Reshaping a minibinder against rebeccamycin O-methyltransferase

The surface this binder covers is a largely hydrophobic patch where a helix lies beside a beta sheet, with loops and polar side chains around its rim. It belongs to rebeccamycin O-methyltransferase from Coriobacteriia, and the sequence here may be one domain of that enzyme.

Target sequence: MEDIPAPSVLDVGCGTGMLSEQLLGALPSCRLTGIDLSPAMVERARARLAGRAEVREADAERLPFHDGVFDLVVCNDSFHHYPDPDRAAFQMWRVLRKGGALVLGDVWQPAPARAVMNAWMPFSHEGDVRIYSETELRAILGTWFQRVHWSRIGLTGCLVVASKG

The binder is a helical protein of 77 residues. Its second helix lies across the patch, flanked by the first and third.

Starting design: MEEFKRHARKRLEEAKKNGEWDDKKLRGIILFIGQAIFFLEAGAKSDDMDEVDDEVARKLAEAQVELEKIMKEVKAQ

A model of the two together, with the target as the first chain:
Amino acid sequence: MEDIPAPSVLDVGCGTGMLSEQLLGALPSCRLTGIDLSPAMVERARARLAGRAEVREADAERLPFHDGVFDLVVCNDSFHHYPDPDRAAFQMWRVLRKGGALVLGDVWQPAPARAVMNAWMPFSHEGDVRIYSETELRAILGTWFQRVHWSRIGLTGCLVVASKG
Amino acid sequence: MEEFKRHARKRLEEAKKNGEWDDKKLRGIILFIGQAIFFLEAGAKSDDMDEVDDEVARKLAEAQVELEKIMKEVKAQ
Repeated sequence: MEDIPAPSVLDVGCGTGMLSEQLLGALPSCRLTGIDLSPAMVERARARLAGRAEVREADAERLPFHDGVFDLVVCNDSFHHYPDPDRAAFQMWRVLRKGGALVLGDVWQPAPARAVMNAWMPFSHEGDVRIYSETELRAILGTWFQRVHWSRIGLTGCLVVASKG
Repeated sequence: MEEFKRHARKRLEEAKKNGEWDDKKLRGIILFIGQAIFFLEAGAKSDDMDEVDDEVARKLAEAQVELEKIMKEVKAQ
């Protein structure tokens, strides 16, 4: 069995709690906190997680936590929706302890498709912000994080680990 | 790595049983959680962030290969 100390983990943009539930399955000793801006999502996540994690309504651009309280921040399929990604990145960096990291998963597209989709997104009812390139994510996250490792997953996704030194 | 494989197999078997198999979503979420596991394990053993980062990157590369094998095995069951 895994012998990891009880790490404190924040799930930013937790939605209905699906990722959080799977994290708890893989890391049953972690102290998980989830946040989402939508009260409806928070309600559903609380029901799914059934007290195994704390879930709060909160804005990723203004996280209601003290500096340095989490070992790990996870953010999956949410970052491309934030209106101010630099502020969100700062907040996720701020709440991490020294030596902690952000694990981020998000949509990605090759350059031609990405350019077309980004040009169309301002006209979409759902099209909030942006599909980020590797270079753009490195630039945004590298402002705060000491190391950023970006990996492509399949044709249309990416994973990032950003370490706070 | 063995804990990642156990997690991946369990998740894939559940997805197959429930009729919820989506290759792209399963790869994404399983590898996402794998990164979290690898980071926390490496960080528990070392205070050197360069070593931790290198170890996580190496483990993720291995995990991508191993996940393809496990996905093929579970599909065939």

All structures and binding outcomes here are computed predictions, with no assay behind them. Each round makes one or more replacements in the incumbent, the best design so far. Replacements are always in the binder, and the residues they touch are the target's.

Round 1 changes Leu40 to Lys. The leucine, on the second helix, rests against target Pro7, Leu27 and Leu72. Predicted binding is greatly diminished. No reliable bound arrangement emerges, probably because burying a charge among these nonpolar side chains is costly.

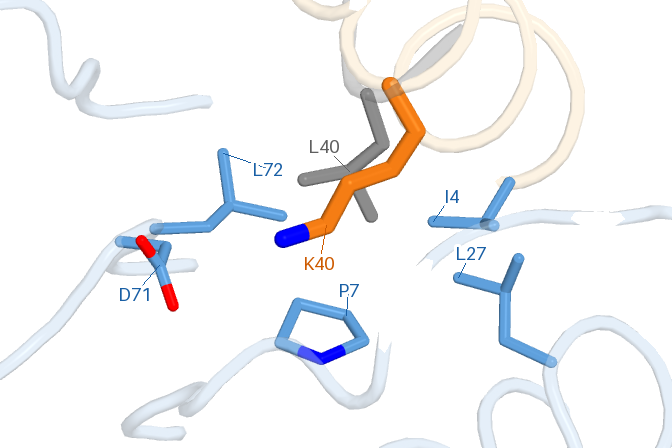
Leu40 to Lys, overlaid on the earlier pose, with the old side chain gray, the new one orange and target residues, including Pro7, Leu27 and Leu72, blue. Here and below, any dashes link polar atoms that lie close in one sampled model; a bond that most other predictions lack is treated as absent in the text.

Round 2 changes Leu40 to Phe, putting a ring among the same neighbours. The modelled interaction is essentially unaffected, and the starting design stays. Phenylalanine keeps leucine's partners and adds target Val9 and Asp71, so the site seems to accept a larger hydrophobic group without rewarding it.

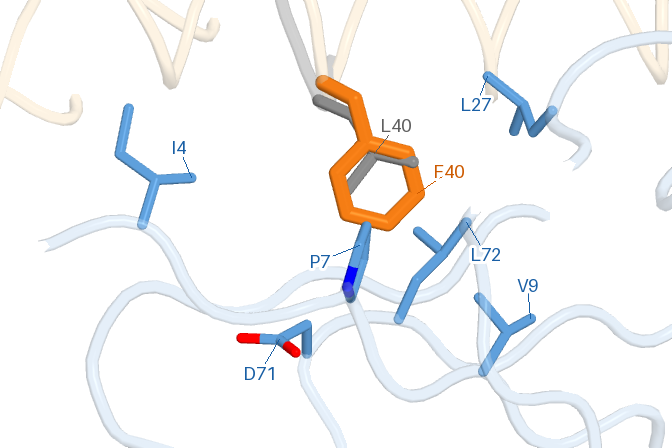
Leu40 to Phe among target Pro7, Val9, Leu27, Asp71 and Leu72.

Round 3 changes Asp53 to Met on the third helix. The aspartate makes a salt bridge with target Arg147 and a hydrogen bond to Ser163. With methionine, the binder is predicted to hold the target far more firmly, and this variant becomes the incumbent. Met53 lies against target Arg147, Val161 and Ser163. A flexible nonpolar chain plausibly suits this part of the sheet better than a carboxylate, which must shed water to make its bonds.

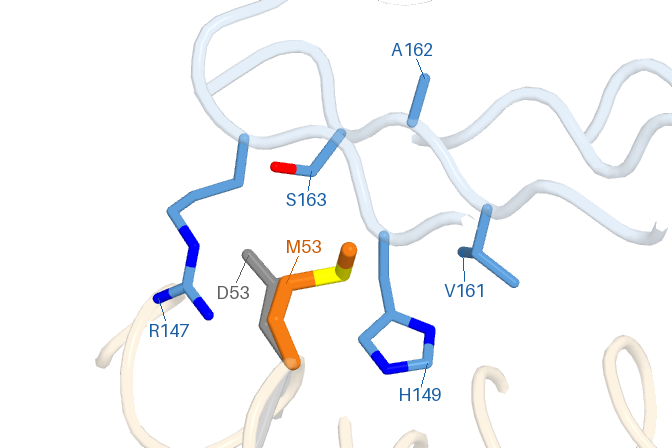
Asp53 to Met beside target Arg147, Val161 and Ser163.

Round 4 examines Gln35 to Phe, where the second helix meets target Val103, Leu159 and Val161. Computed binding is sharply diminished. The ring reaches target Leu72 and Ala101, but binder Phe39 loses target Leu72, and binder Ile33 and Met53 also lose contacts. The added bulk may keep the helices from settling.

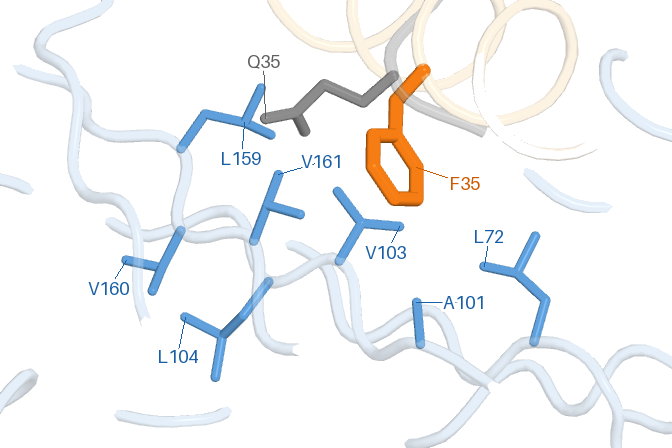
Gln35 to Phe near target Leu72, Ala101, Val103 and Val161.

Round 5 pairs Glu3 to Lys on the first helix with Gly43 to Lys on the second. Neither old residue touches the target consistently. The predicted interaction benefits, and both lysines carry forward. Lys3 brushes target Ala26 and Leu27, while Lys43 meets Gly99. The new contacts or the more positive charge could be responsible, and neither replacement can be credited alone.

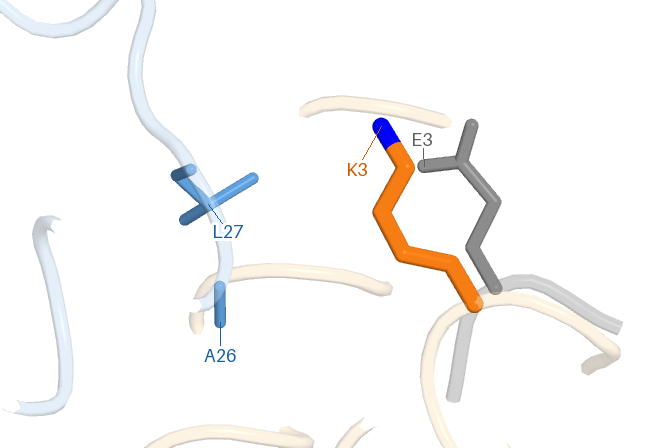
Glu3 to Lys near target Ala26 and Leu27.

Round 6 changes Phe32 to Asp and Phe39 to Leu, both on the second helix. Phe32 nestles among target residues including Leu19, Val74, Val103 and Leu159, while Phe39 covers Leu72, Gly100 and Ala101. With this pair, the binder is expected to hold far less firmly. It finds no convincing placement. A charge in the hydrophobic pocket is the likeliest cause, though losing the other ring may contribute.

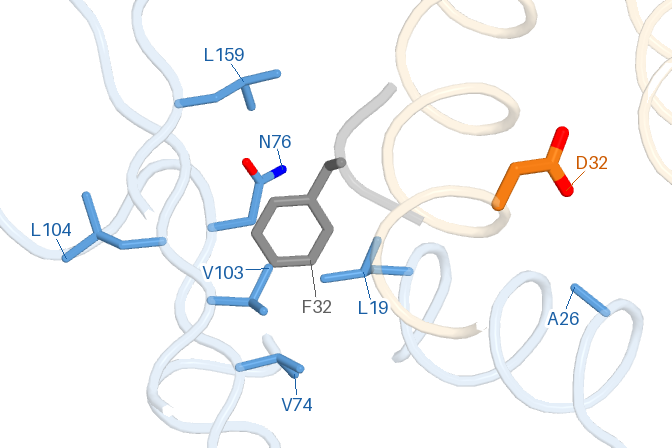
Phe32 to Asp, overlaid on the earlier pose, among target Leu19, Val74, Val103 and Leu159.

Round 7 examines Ile37 to Lys with Met53 to Leu. Ile37, on the second helix, touches target Leu27, and Met53 spans Arg147 and Val161 through Ser163. Modelled binding is greatly diminished. The binder shifts, leaving Lys37 without a stable partner and Leu53 over target Gly100, while the first helix loses contacts. Either the new charge or the branched side chain could have unseated it.

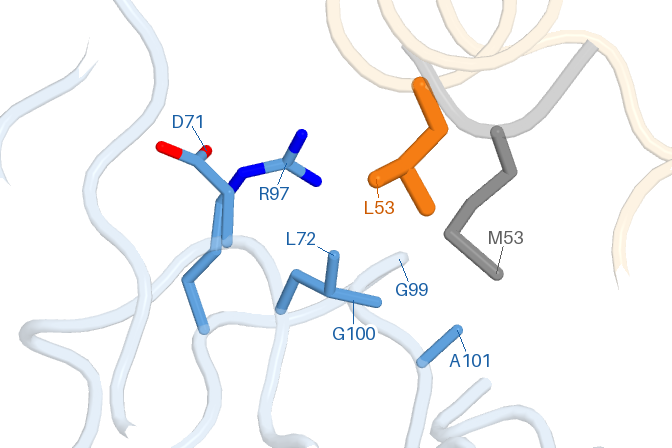
Met53 to Leu, with the old binder overlaid on the new pose, near target Gly99, Gly100 and Ala101.

Round 8 changes Lys24 to Asp, Ile29 to Glu and Gln35 to Gly along the second helix. Lys24 hydrogen bonds to target Thr156, Ile29 grazes Leu19 and Gln22, and Gln35 lies against Val103, Leu159 and Val161. The computed interaction benefits, and all three join the incumbent. Asp24 hydrogen bonds to the backbone of target Leu155 and Thr156 and to the threonine side chain. Glu29 leans on target Leu19, and Gly35 only skims Val103. Carboxylates pair well with a loop's backbone amides, which offers an explanation, although Asp24 is not tested alone.

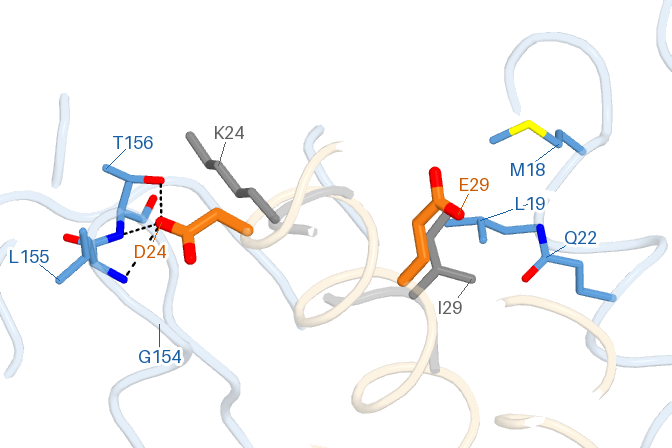
Lys24 to Asp and Ile29 to Glu with target Leu19, Gly154, Leu155 and Thr156.

Round 9 changes Lys3, in light contact with target Ala26 and Leu27, to Arg. With arginine, the binder is predicted to hold about as firmly, so lysine stays. Arg3 hydrogen bonds to the backbone of target Ala26 and rests on Leu27, but at this edge a new bond may merely replace one to water.

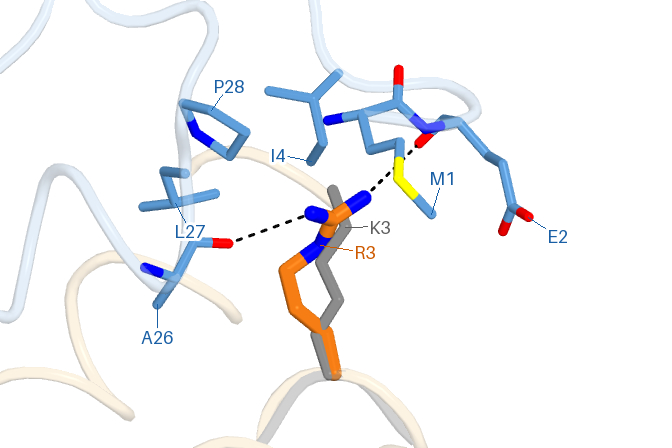
Lys3 to Arg beside target Ala26 and Leu27.

Round 10 examines Glu29 to Tyr, Phe32 to Ser and Met53 to Tyr. The old residues sit, respectively, on target Leu19, in the hydrophobic pocket and across Arg147 and Val161. Predicted binding is diminished. Tyr29 covers target Met18 and Leu19, and Tyr53 hydrogen bonds to the backbone of Val148 and His149, but Ser32 offers only a hydrogen bond to Asn76. Emptying the pocket probably outweighs the additions.

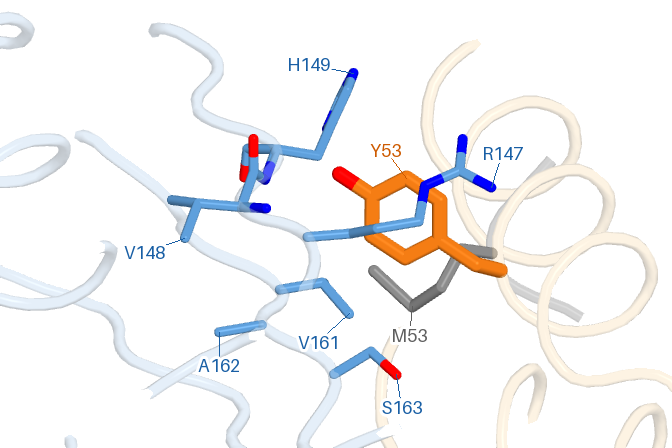
Met53 to Tyr beside target Arg147, Val148 and His149.

Round 11 changes the pocket residue Phe32 to Leu, and Ala57, which touches target His149 from the third helix, to Tyr. The modelled interaction is little affected, and the incumbent stands. Leu32 retains most of the pocket contacts, while Tyr57 reaches target His149 and Val161. Leucine appears to be an adequate filler, though the tyrosine could be masking a loss.

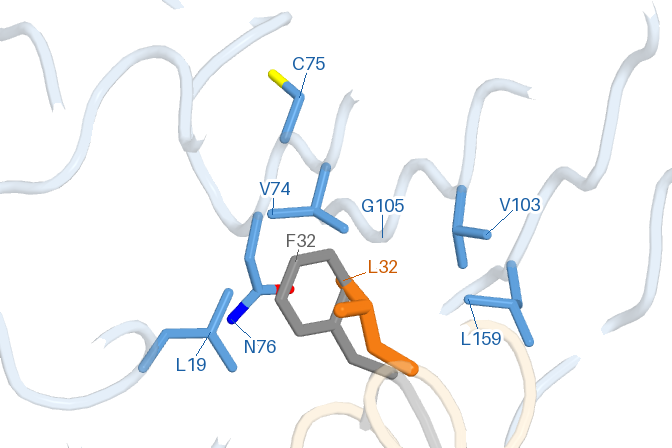
Phe32 to Leu among target Leu19, Val74, Val103 and Leu159.

Round 12 changes Lys3 to Met and Asp54 to Glu. Lys3 grazes target Ala26 and Leu27, and Asp54, on the third helix, forms a salt bridge with Arg147. With both, the binder is expected to hold about as firmly, and neither is kept. Met3 meets target Leu27, while Glu54 has no lasting contact. The lost salt bridge therefore seems dispensable, unless methionine compensates.

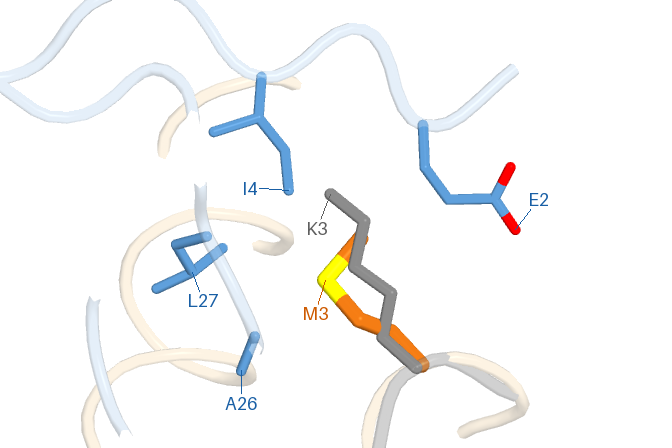
Lys3 to Met near target Ala26 and Leu27.

Round 13 examines Arg27 to His, Phe32 to Gln and Met49 to Leu. On the second helix, Arg27 skims target Ile153 and Gly154 and Phe32 fills the pocket; on the third, Met49 touches target Gly99 and Gly165. Computed binding is diminished. His27 remains peripheral, and Leu49 trades target Gly99 for Gln146 and Arg147. Gln32 hydrogen bonds to the backbone of target Cys75 and Val103, which may not repay the cost of burying its amide.

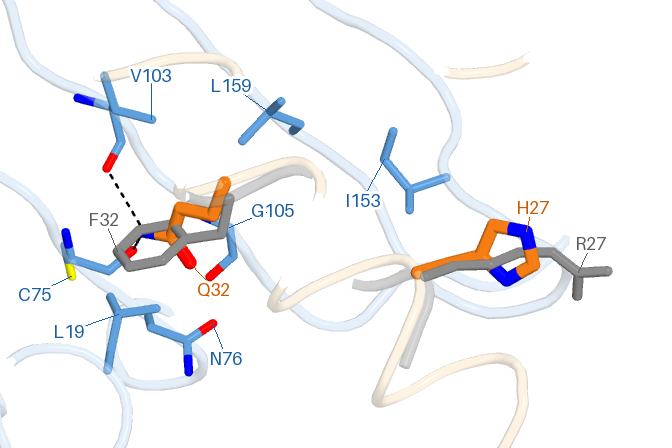
Phe32 to Gln and Arg27 to His with target Cys75, Val103 and Ile153.

Round 14 changes Arg11 to Leu, Glu29 to Phe and Phe32 to Tyr. Arg11, on the first helix, just reaches target Gln22, Glu29 leans on Leu19, and Phe32 occupies the pocket. The predicted interaction suffers badly. Leu11 and Phe29 both contact the target helix, but Tyr32 gives up target Leu19, Val74 and Val103 and hydrogen bonds to the backbone of Asp106. The hydroxyl's need for a partner may pull the ring out of place, though the other replacements could share the blame.

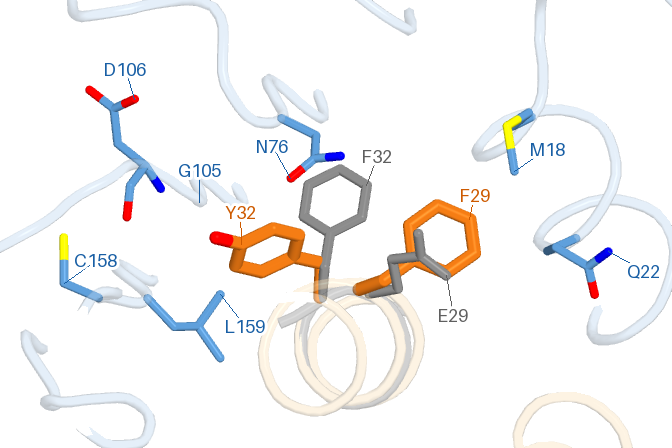
Phe32 to Tyr and Glu29 to Phe with target Met18, Gln22, Asn76 and Asp106.

Round 15 changes Lys3 to Phe and Glu29 to Val. The lysine brushes target Ala26 and Leu27, and the glutamate touches Leu19. With these, the modelled binder holds less firmly. Phe3 meets target Met1 and Ala26, Val29 makes only glancing contact with Leu19 and Gln22, and binder His7 loses target Gln22. Nonpolar groups at these edges may bury too little to help, but the contacts leave the cause uncertain.

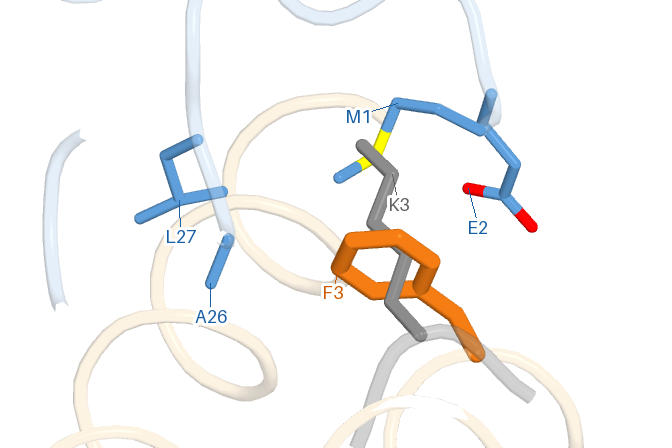
Lys3 to Phe near target Met1 and Ala26.

Round 16 examines Arg11 to Thr, Leu31 to Met and Asp50 to Trp, one on each helix. Arg11 grazes target Gln22, Leu31 rests on Ile153, and Asp50 makes a salt bridge and a backbone hydrogen bond with Arg147. Predicted binding is essentially unaffected, so the incumbent remains. Thr11 and Met31 keep the same partners. Trp50 preserves the backbone bond and lies along target Gln146 and Arg147, perhaps offsetting the lost salt bridge.

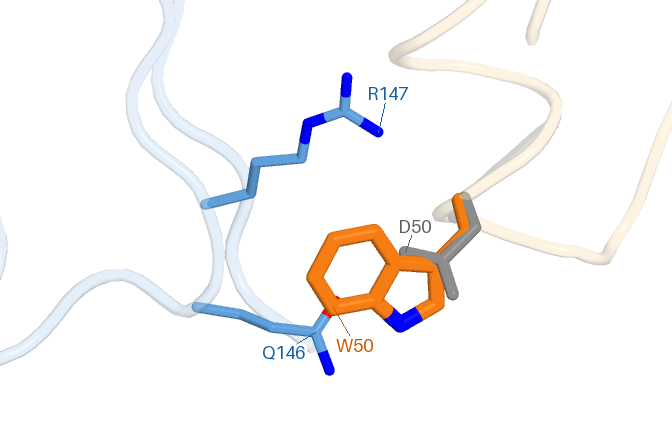
Asp50 to Trp beside target Gln146 and Arg147.

Round 17 changes Leu31 to Ile and Ala36 to His on the second helix. Leu31 touches target Ile153, while Ala36 sits just within reach of Leu23, Leu27, Leu72 and Val103. The computed interaction suffers severely. Ile31 keeps its partner, and His36 presses against target Leu23, Val74 and Val103. A bulky polar ring in this nonpolar space is the more likely cause.

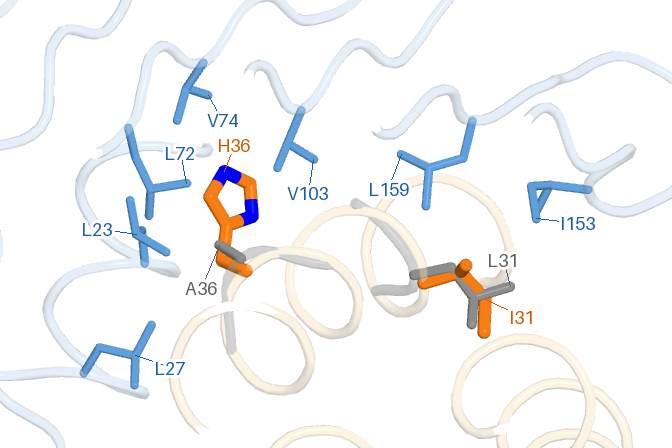
Ala36 to His and Leu31 to Ile with target Leu23, Val74, Val103 and Ile153.

The best design overall is the incumbent from round 8, predicted with a confident interface to bind far better than the start. It carries Glu3 to Lys, Lys24 to Asp, Ile29 to Glu, Gln35 to Gly, Gly43 to Lys and Asp53 to Met.

Final design: MEKFKRHARKRLEEAKKNGEWDDDKLRGEILFIGGAIFFLEAKAKSDDMDEVMDEVARKLAEAQVELEKIMKEVKAQ

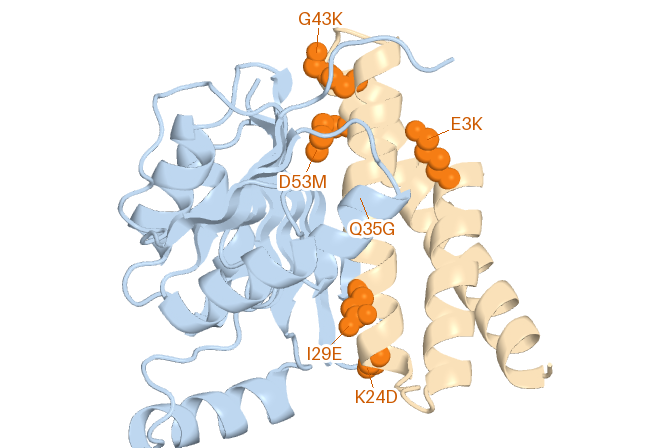
The final complex, with the target pale blue, the binder pale orange and side chains that differ from the start as orange spheres.

Against this target, the predictions favor a hydrophobic face on the binder's second helix. Phe32 fills the pocket formed by target Leu19, Val74, Val103 and Leu159, with leucine a possible substitute. Binder Leu31, Ile33, Ile37 and Phe39 extend that face, and position 40 takes leucine or phenylalanine. On the third helix, methionine at 53 gives the clearest single gain. Aspartate at 24, facing the target loop at Leu155 and Thr156, and lysines at 3 and 43 are favored as parts of combinations.

The predictions argue against charge at binder position 40 and a large ring at 35. With less certainty, since those replacements come in groups, they also disfavor polar groups at 32, lysine at 37 and histidine in place of the small Ala36. Rim positions 3, 11, 50 and 54 look more forgiving, and extra contacts around the edge are not expected to rescue a poorly fitted hydrophobic centre.